Reshaping a minibinder against a Rap1a immunity protein

The surface this binder covers is a patch of helices and an adjoining loop on a Rap1a immunity protein domain-containing protein from Phenylobacterium. Aromatic side chains lie there among charged ones, mostly arginines. The binder has 63 residues and meets the patch with two helices. Every structure and binding effect described here is a computational prediction, not a measurement.

Target sequence: MLWLMALTVVTALPPPVPTHPGFVDAAQLAAICSADGPEAEGPRALCLGYVTGAVDQLLARVPGRRPATVCPPADLTPKAAVDAVMRYARFAATGKGIGAADFVRFALERAYPCPVDRSRR

Starting binder: SLSPEERAELRAEAEEEFEAFLDFYIEVLEARGVGSNPGRISPEERAAYREELREPFINAFLN

In silico complex, binder last:
């Protein structure tokens, strides 16, 4: 006769602190980087600036940070970084809510994966 | 004009890229607090995302 309804302890969490969604999402970056024709100079410069900035942040060393997940060659060029991102441009809207910086990280992780045992290199 | 063998090889490559993309997408969702336990996507939820996203991704990869 003892019915223990599972005592569902619902902990009331405080509302999440609003977080900035980022200035650019993956679809916007892909559109900017895909610009062509006579008006493409501005968008192409913006593309280059965004991608190189995101890659520089990815490569920045911070003590206590997780191990690096992107291992590009020392001579990585800005064009090669943009080319790596553009390889995935047609997926940029897949799964909505992907920020551009995360998208750049994904593309670079695919193009330049780190060795499994980095202590040897 | 890809041969059947070439097309199968390209699809196998697309499937590998999709698995990497799915891992990344789940990570993004968890960072934003999505999931049954806030910030955690269960294996059942992951399977649902795989079913939703796989064919759109593969088609975009091949075309």

Each variant is made from the best design so far, called the current lead, and compared with it. All changes are to the binder.

Problem: In the first helix, Glu17 hydrogen-bonds to target Tyr88 and forms a salt bridge with Arg110. In the second, Phe57 rests on target Phe91. What does E17S+F57L do?

Solution: Computed binding goes down sharply, and the binder has no reliable placement. Either the lost charge or the lost ring could be responsible.

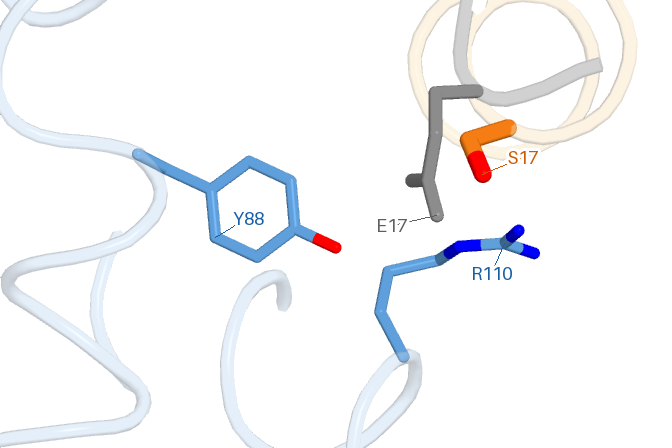
E17S, overlaid on the earlier pose, near target Tyr88 and Arg110; close-ups show the old side chain in gray, the new in orange and target residues in blue. Only one of the repeated predictions is pictured each time, with dashes for its possible hydrogen bonds; some don't hold up in repeat predictions, and the text doesn't count them.

Problem: What happens with E17S alone, replacing the same partner of target Tyr88 and Arg110?

Solution: Predicted affinity is again far lower, with an uncertain pose, so this change suffices for the damage. Serine is short and uncharged, and probably cannot stand in for the carboxylate.

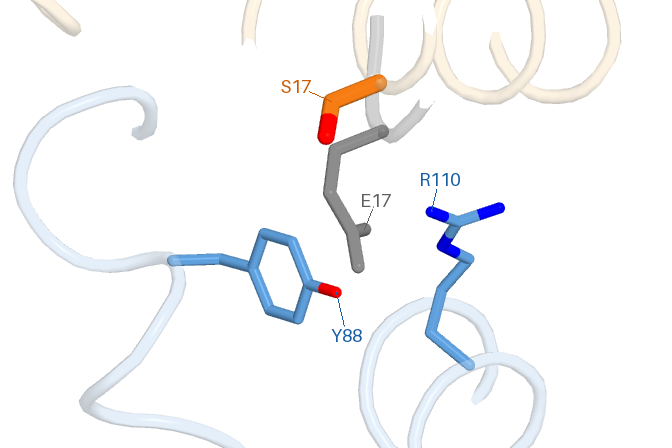
E17S beside target Tyr88 and Arg110.

Problem: Binder Tyr25 lies against target Gly95 and Ile98, while binder Arg32 only grazes target Pro21 and Gly97. How does Y25W+R32A fare?

Solution: It is predicted to be very harmful, and no dependable complex emerges. Tryptophan may crowd the target loop, but the loss of arginine could also matter.

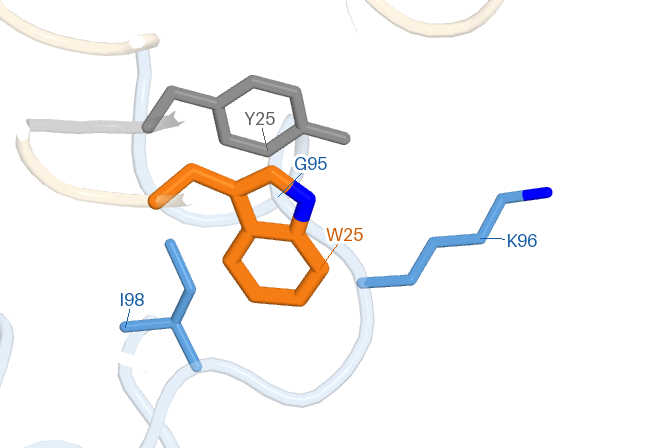
Y25W by target Gly95, Lys96 and Ile98.

Problem: Binder Phe24 covers target Ile98, Asp102 and Phe106. Binder Ala60 touches target Phe91 and hydrogen-bonds through its backbone to Arg90. What follows from F24N+A60F?

Solution: Computed binding drops steeply, leaving the pose unresolved. Asparagine gives up a broad nonpolar face, while phenylalanine adds bulk at a close contact; either might be the cause.

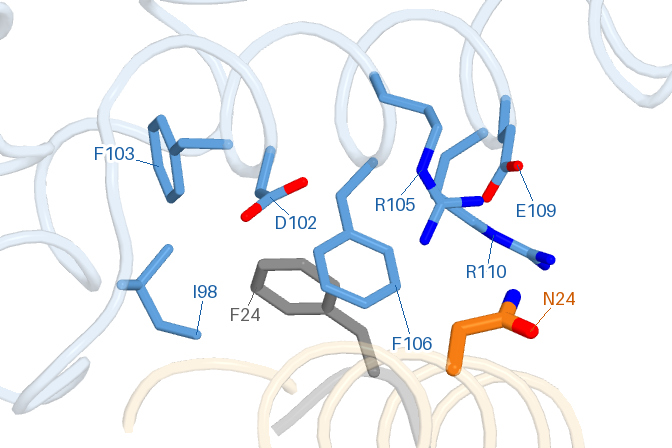
F24N amid target Ile98, Asp102 and Phe106.

Problem: Binder Tyr25 contacts target Gly95 and Ile98, and binder Val28 contacts target Asp102. What is the effect of Y25M+V28I?

Solution: The pair is predicted to be harmless but no improvement, so the starting design remains the current lead. Met25 keeps tyrosine's partners and adds target Lys96, Ile28 stays on Asp102, and binder Glu52 gains a salt bridge to Lys96. The new side chains seem to do much the same packing job here.

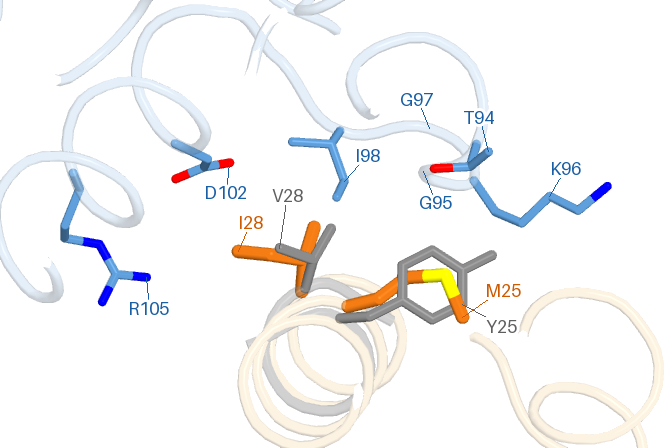
Y25M+V28I with target Gly95, Lys96, Ile98 and Asp102.

Problem: Binder Ala20 sits against target Arg110. What does A20K do?

Solution: Predicted affinity is lower. Lys20 still touches Arg110, bringing like charges together, and binder Glu17 loses its hydrogen bond to target Tyr88. Repulsion is the likely cost.

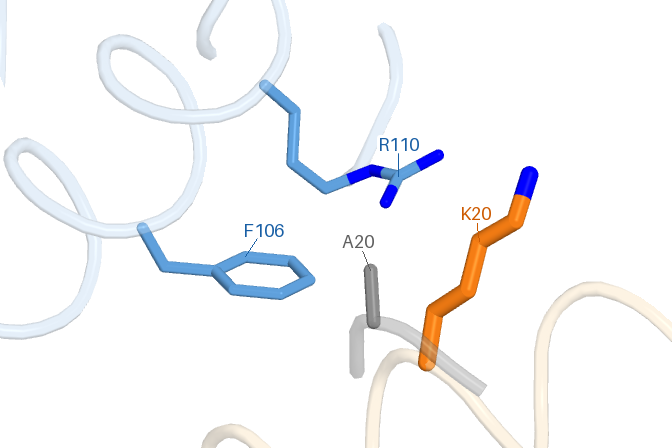
A20K next to target Phe106 and Arg110.

Problem: Binder Glu27 forms a salt bridge with target Arg105. Binder Phe61 touches target Phe91 and makes a backbone hydrogen bond to Arg90. How does E27Y+F61T compare?

Solution: Computed binding goes far down, without a trustworthy pose. A charge pair and a large nonpolar side chain disappear together, so neither can be singled out.

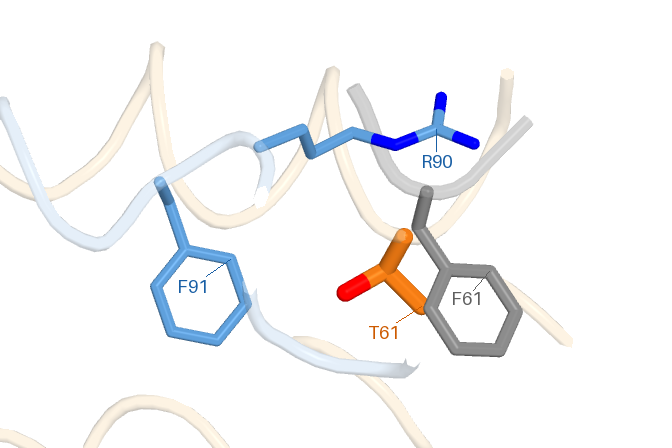
F61T near target Arg90 and Phe91.

Problem: F24Y adds a hydroxyl to the binder ring that covers target Ile98, Asp102 and Phe106. What is the result?

Solution: The change is predicted to be severely harmful, and the binder's position becomes uncertain. The site may lack room for a longer ring system, or a partner for the hydroxyl at its tip.

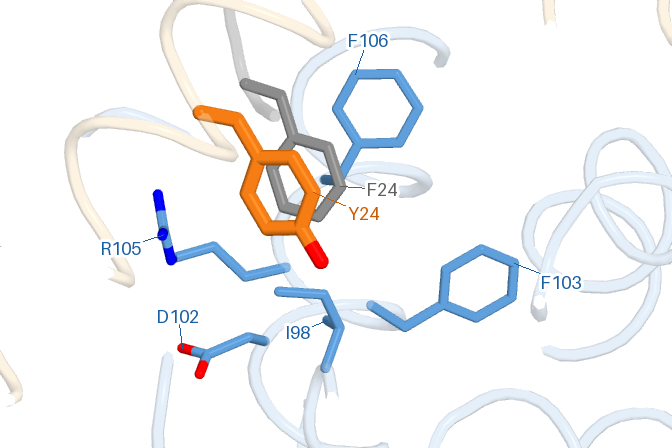
F24Y among target Ile98, Asp102, Phe103 and Phe106.

Problem: Binder Phe24 rests on target Ile98, Asp102 and Phe106, whereas Pro56 in the second helix has no lasting target contact. What does F24H+P56A do?

Solution: Predicted affinity is higher, and this variant becomes the current lead. His24 stays against Asp102 and Phe106 and hydrogen-bonds to the Asp102 backbone, while Ala56 brushes target Phe91 and Thr94. Binder Arg32 gains a salt bridge to Asp102. Binder Phe21 trades Thr94 for Phe91, which binder Phe61 leaves. Histidine's compact polar ring may suit the site, and removing proline may steady the helix; the credit belongs to the pair.

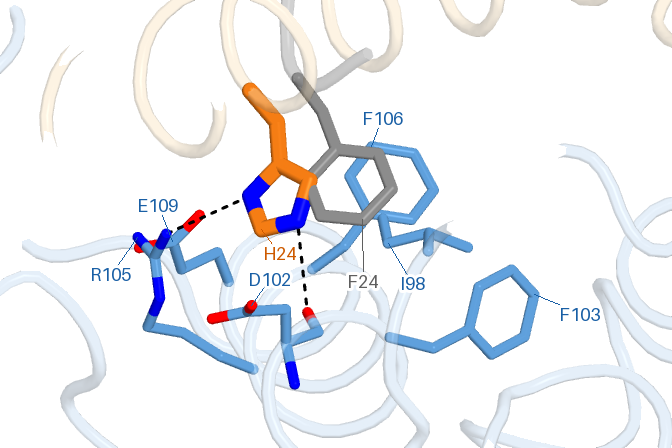
F24H with target Ile98, Asp102 and Phe106.

Problem: Binder Phe21 now spans target Phe91 and Phe106. How does F21V fare?

Solution: Computed binding falls a long way, and no convincing pose is found. Valine is probably too short to reach both target rings.

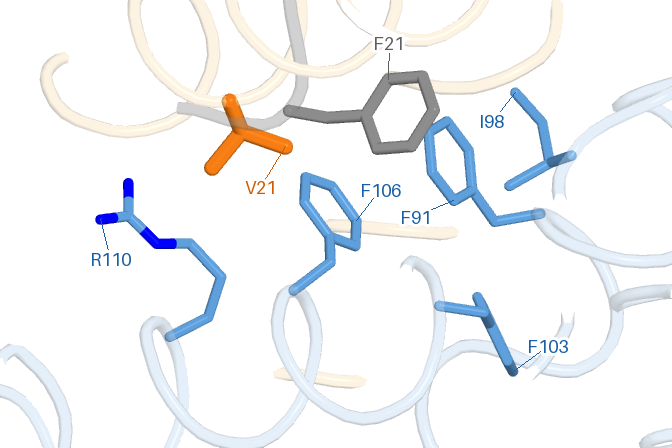
F21V near target Phe91, Phe103 and Phe106.

Problem: Binder His24 hydrogen-bonds to the backbone of target Asp102 and touches Phe106, while binder Ala56 lightly meets Phe91 and Thr94. What comes of H24M+A56K?

Solution: The pair is predicted to be harmful. The binder shifts, with Met24 on target Ile98 and Phe106 and Lys56 skimming Ala93 and Thr94. The histidine's hydrogen bond is gone, as are salt bridges from binder Glu13 and Glu17 to target Arg87. These lost polar links may explain the decline.

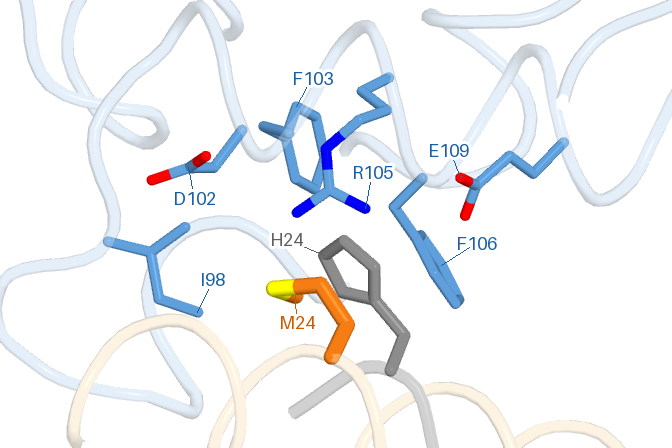
H24M beside target Ile98, Asp102 and Phe106.

Problem: Starting from those same His24 and Ala56 contacts, what does H24L+A56K do?

Solution: Predicted affinity is much lower. The pose shifts here too: Leu24 meets target Ile98 and Phe106 without the hydrogen bond, and the salt bridge from binder Arg32 to target Asp102 breaks. Since both variants carry Lys56, their difference arises at position 24, where branched leucine perhaps adapts less well than flexible methionine.

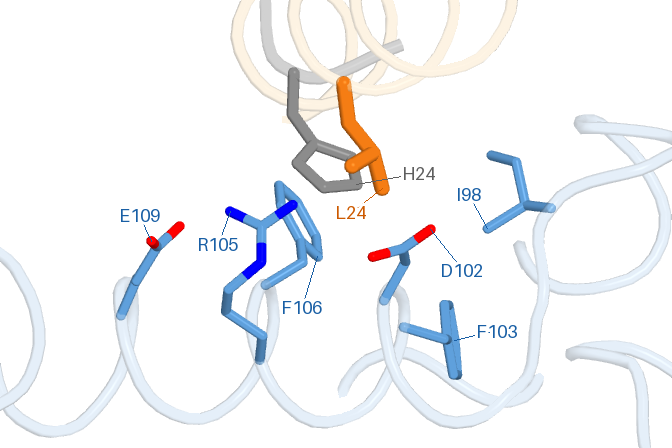
H24L beside target Ile98, Asp102 and Phe106.

Problem: Binder Glu13 pairs with target Arg87, and binder Phe21 contacts target Phe91 and Phe106. What is the effect of E13Q+F21P?

Solution: Computed binding goes down heavily, with no reliable pose. Proline removes the ring and may distort the first helix, though the neutralized Glu13 could contribute.

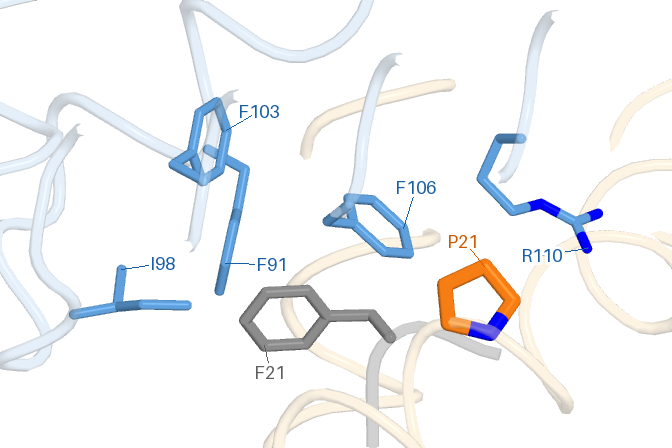
F21P, overlaid on the earlier pose, near target Phe91 and Phe106.

Problem: Binder Glu27 has its salt bridge to target Arg105, and binder Ala56 just reaches Phe91 and Thr94. How does E27K+A56F compare?

Solution: It is predicted to be highly harmful, and the complex is poorly defined. Lysine would turn attraction to Arg105 into repulsion, and phenylalanine may not fit at 56; their effects cannot be separated.

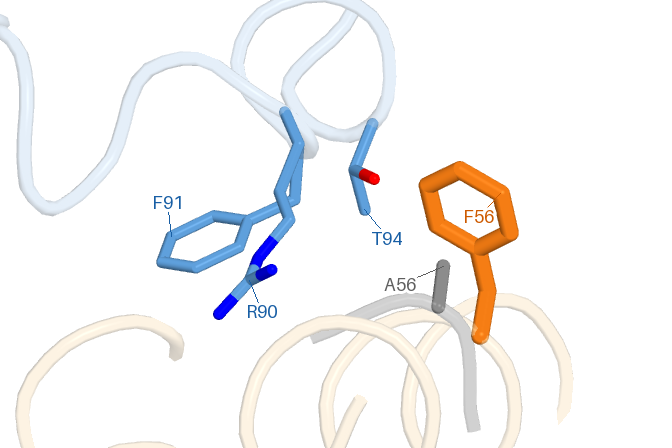
A56F by target Arg90, Phe91 and Thr94.

Problem: F21Y puts a hydroxyl on the binder ring that touches target Phe91 and Phe106. What happens?

Solution: Predicted affinity is far lower, and the binder finds no settled position. Being aromatic is apparently not enough, perhaps because burying a hydroxyl among nonpolar side chains is costly.

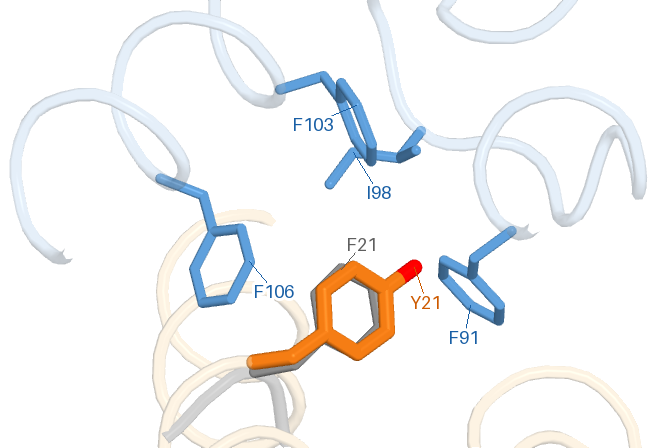
F21Y, overlaid on the earlier pose, among target Phe91, Ile98, Phe103 and Phe106.

Problem: In the current lead, Phe61 near the end of the second helix leans on target Arg87. What does F61M do?

Solution: Computed binding goes up, making this the current lead, with His24 and Ala56 retained. Met61 reaches target Tyr88 as well as Arg87. Binder His24 gains contact with target Ile98 and Ala56 with Lys96, although binder Glu13 loses its salt bridge to Arg87. A flexible chain probably follows this surface better than a rigid ring.

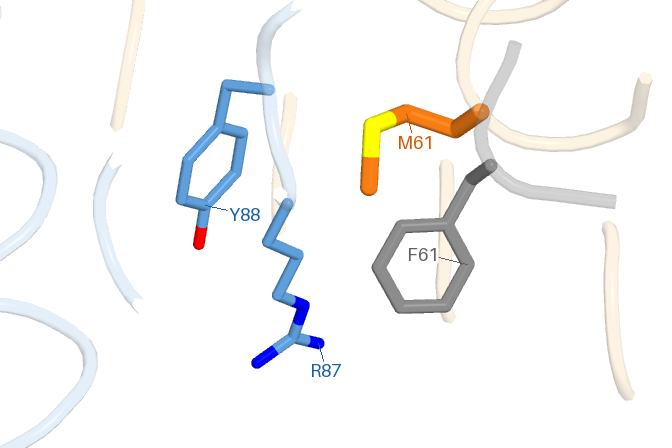
F61M against target Arg87 and Tyr88.

Problem: Binder Ala20 touches target Arg110, and binder Phe21 touches Phe91 and Phe106. What follows from A20V+F21M?

Solution: Predicted affinity is much lower. Val20 keeps Arg110, and Met21 keeps both target rings and adds Phe103, while binder His24 leaves target Ile98 and meets Arg105. These contacts do not explain so large a loss.

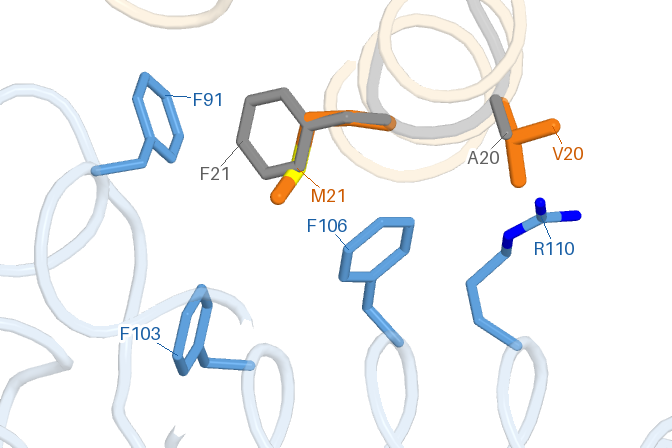
A20V+F21M with target Phe91, Phe103, Phe106 and Arg110.

Problem: Binder Tyr25 now rests on target Ile98. How does Y25M fare alone?

Solution: Computed binding goes down sharply, and the pose is in doubt. Methionine was tolerated alongside V28I in the starting design, so its effect seems to depend on its surroundings. Ile28 may have compensated, or the changes kept since may make tyrosine more important.

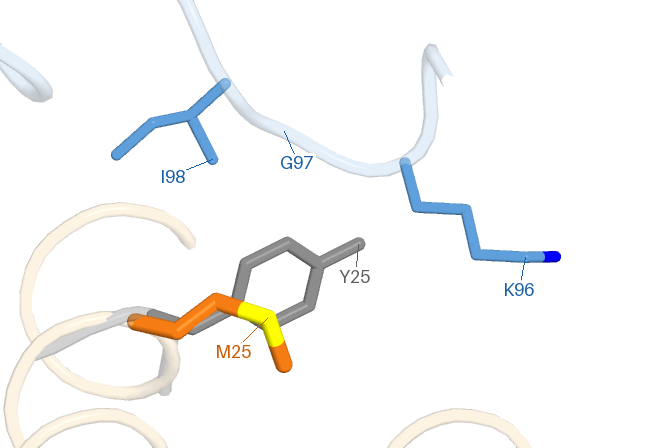
Y25M, overlaid on the earlier pose, near target Lys96, Gly97 and Ile98.

The best design overall carries F24H+P56A+F61M. Its predicted affinity is far higher than that of the starting binder, and its interface is modelled with confidence.

Final binder: SLSPEERAELRAEAEEEFEAFLDHYIEVLEARGVGSNPGRISPEERAAYREELREAFINAMLN

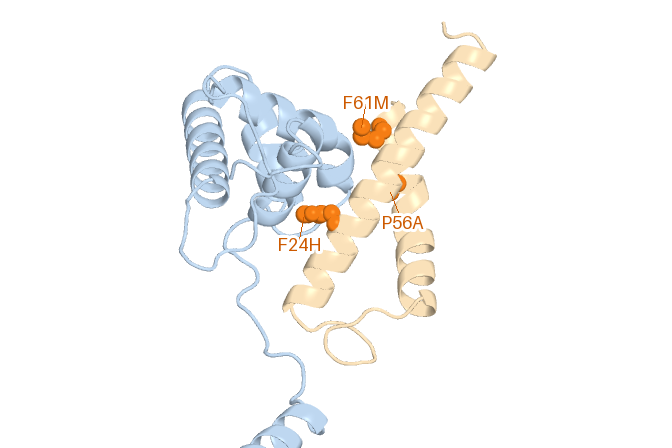
The final complex, with the target in pale blue, the binder in pale orange and side chains that differ from the start as orange spheres.

The predictions favor a binder with a closely fitted nonpolar center. Phenylalanine at 21 spans target Phe91 and Phe106, and neither valine nor tyrosine replaces it. Histidine at 24, adopted together with alanine at 56, combines ring packing with a hydrogen bond to the target Asp102 backbone. Tyr25 covers target Ile98, while Phe57, Ala60 and a flexible methionine at 61 cover the stretch from target Arg87 to Phe91.

Around that center, the predictions favor complementary charges. The evidence is clearest for binder Glu17, which engages target Arg87, Tyr88 and Arg110. Binder Glu27 pairs with target Arg105 and binder Arg32 with target Asp102, though neither was changed alone. They disfavor shortening Glu17, placing a positive charge at 20 beside target Arg110, and putting tyrosine at 21 or 24. Variants with large side chains at 20, 56 or 60 also have lower predicted affinity, though mostly alongside other changes, so alanine is the safer choice there.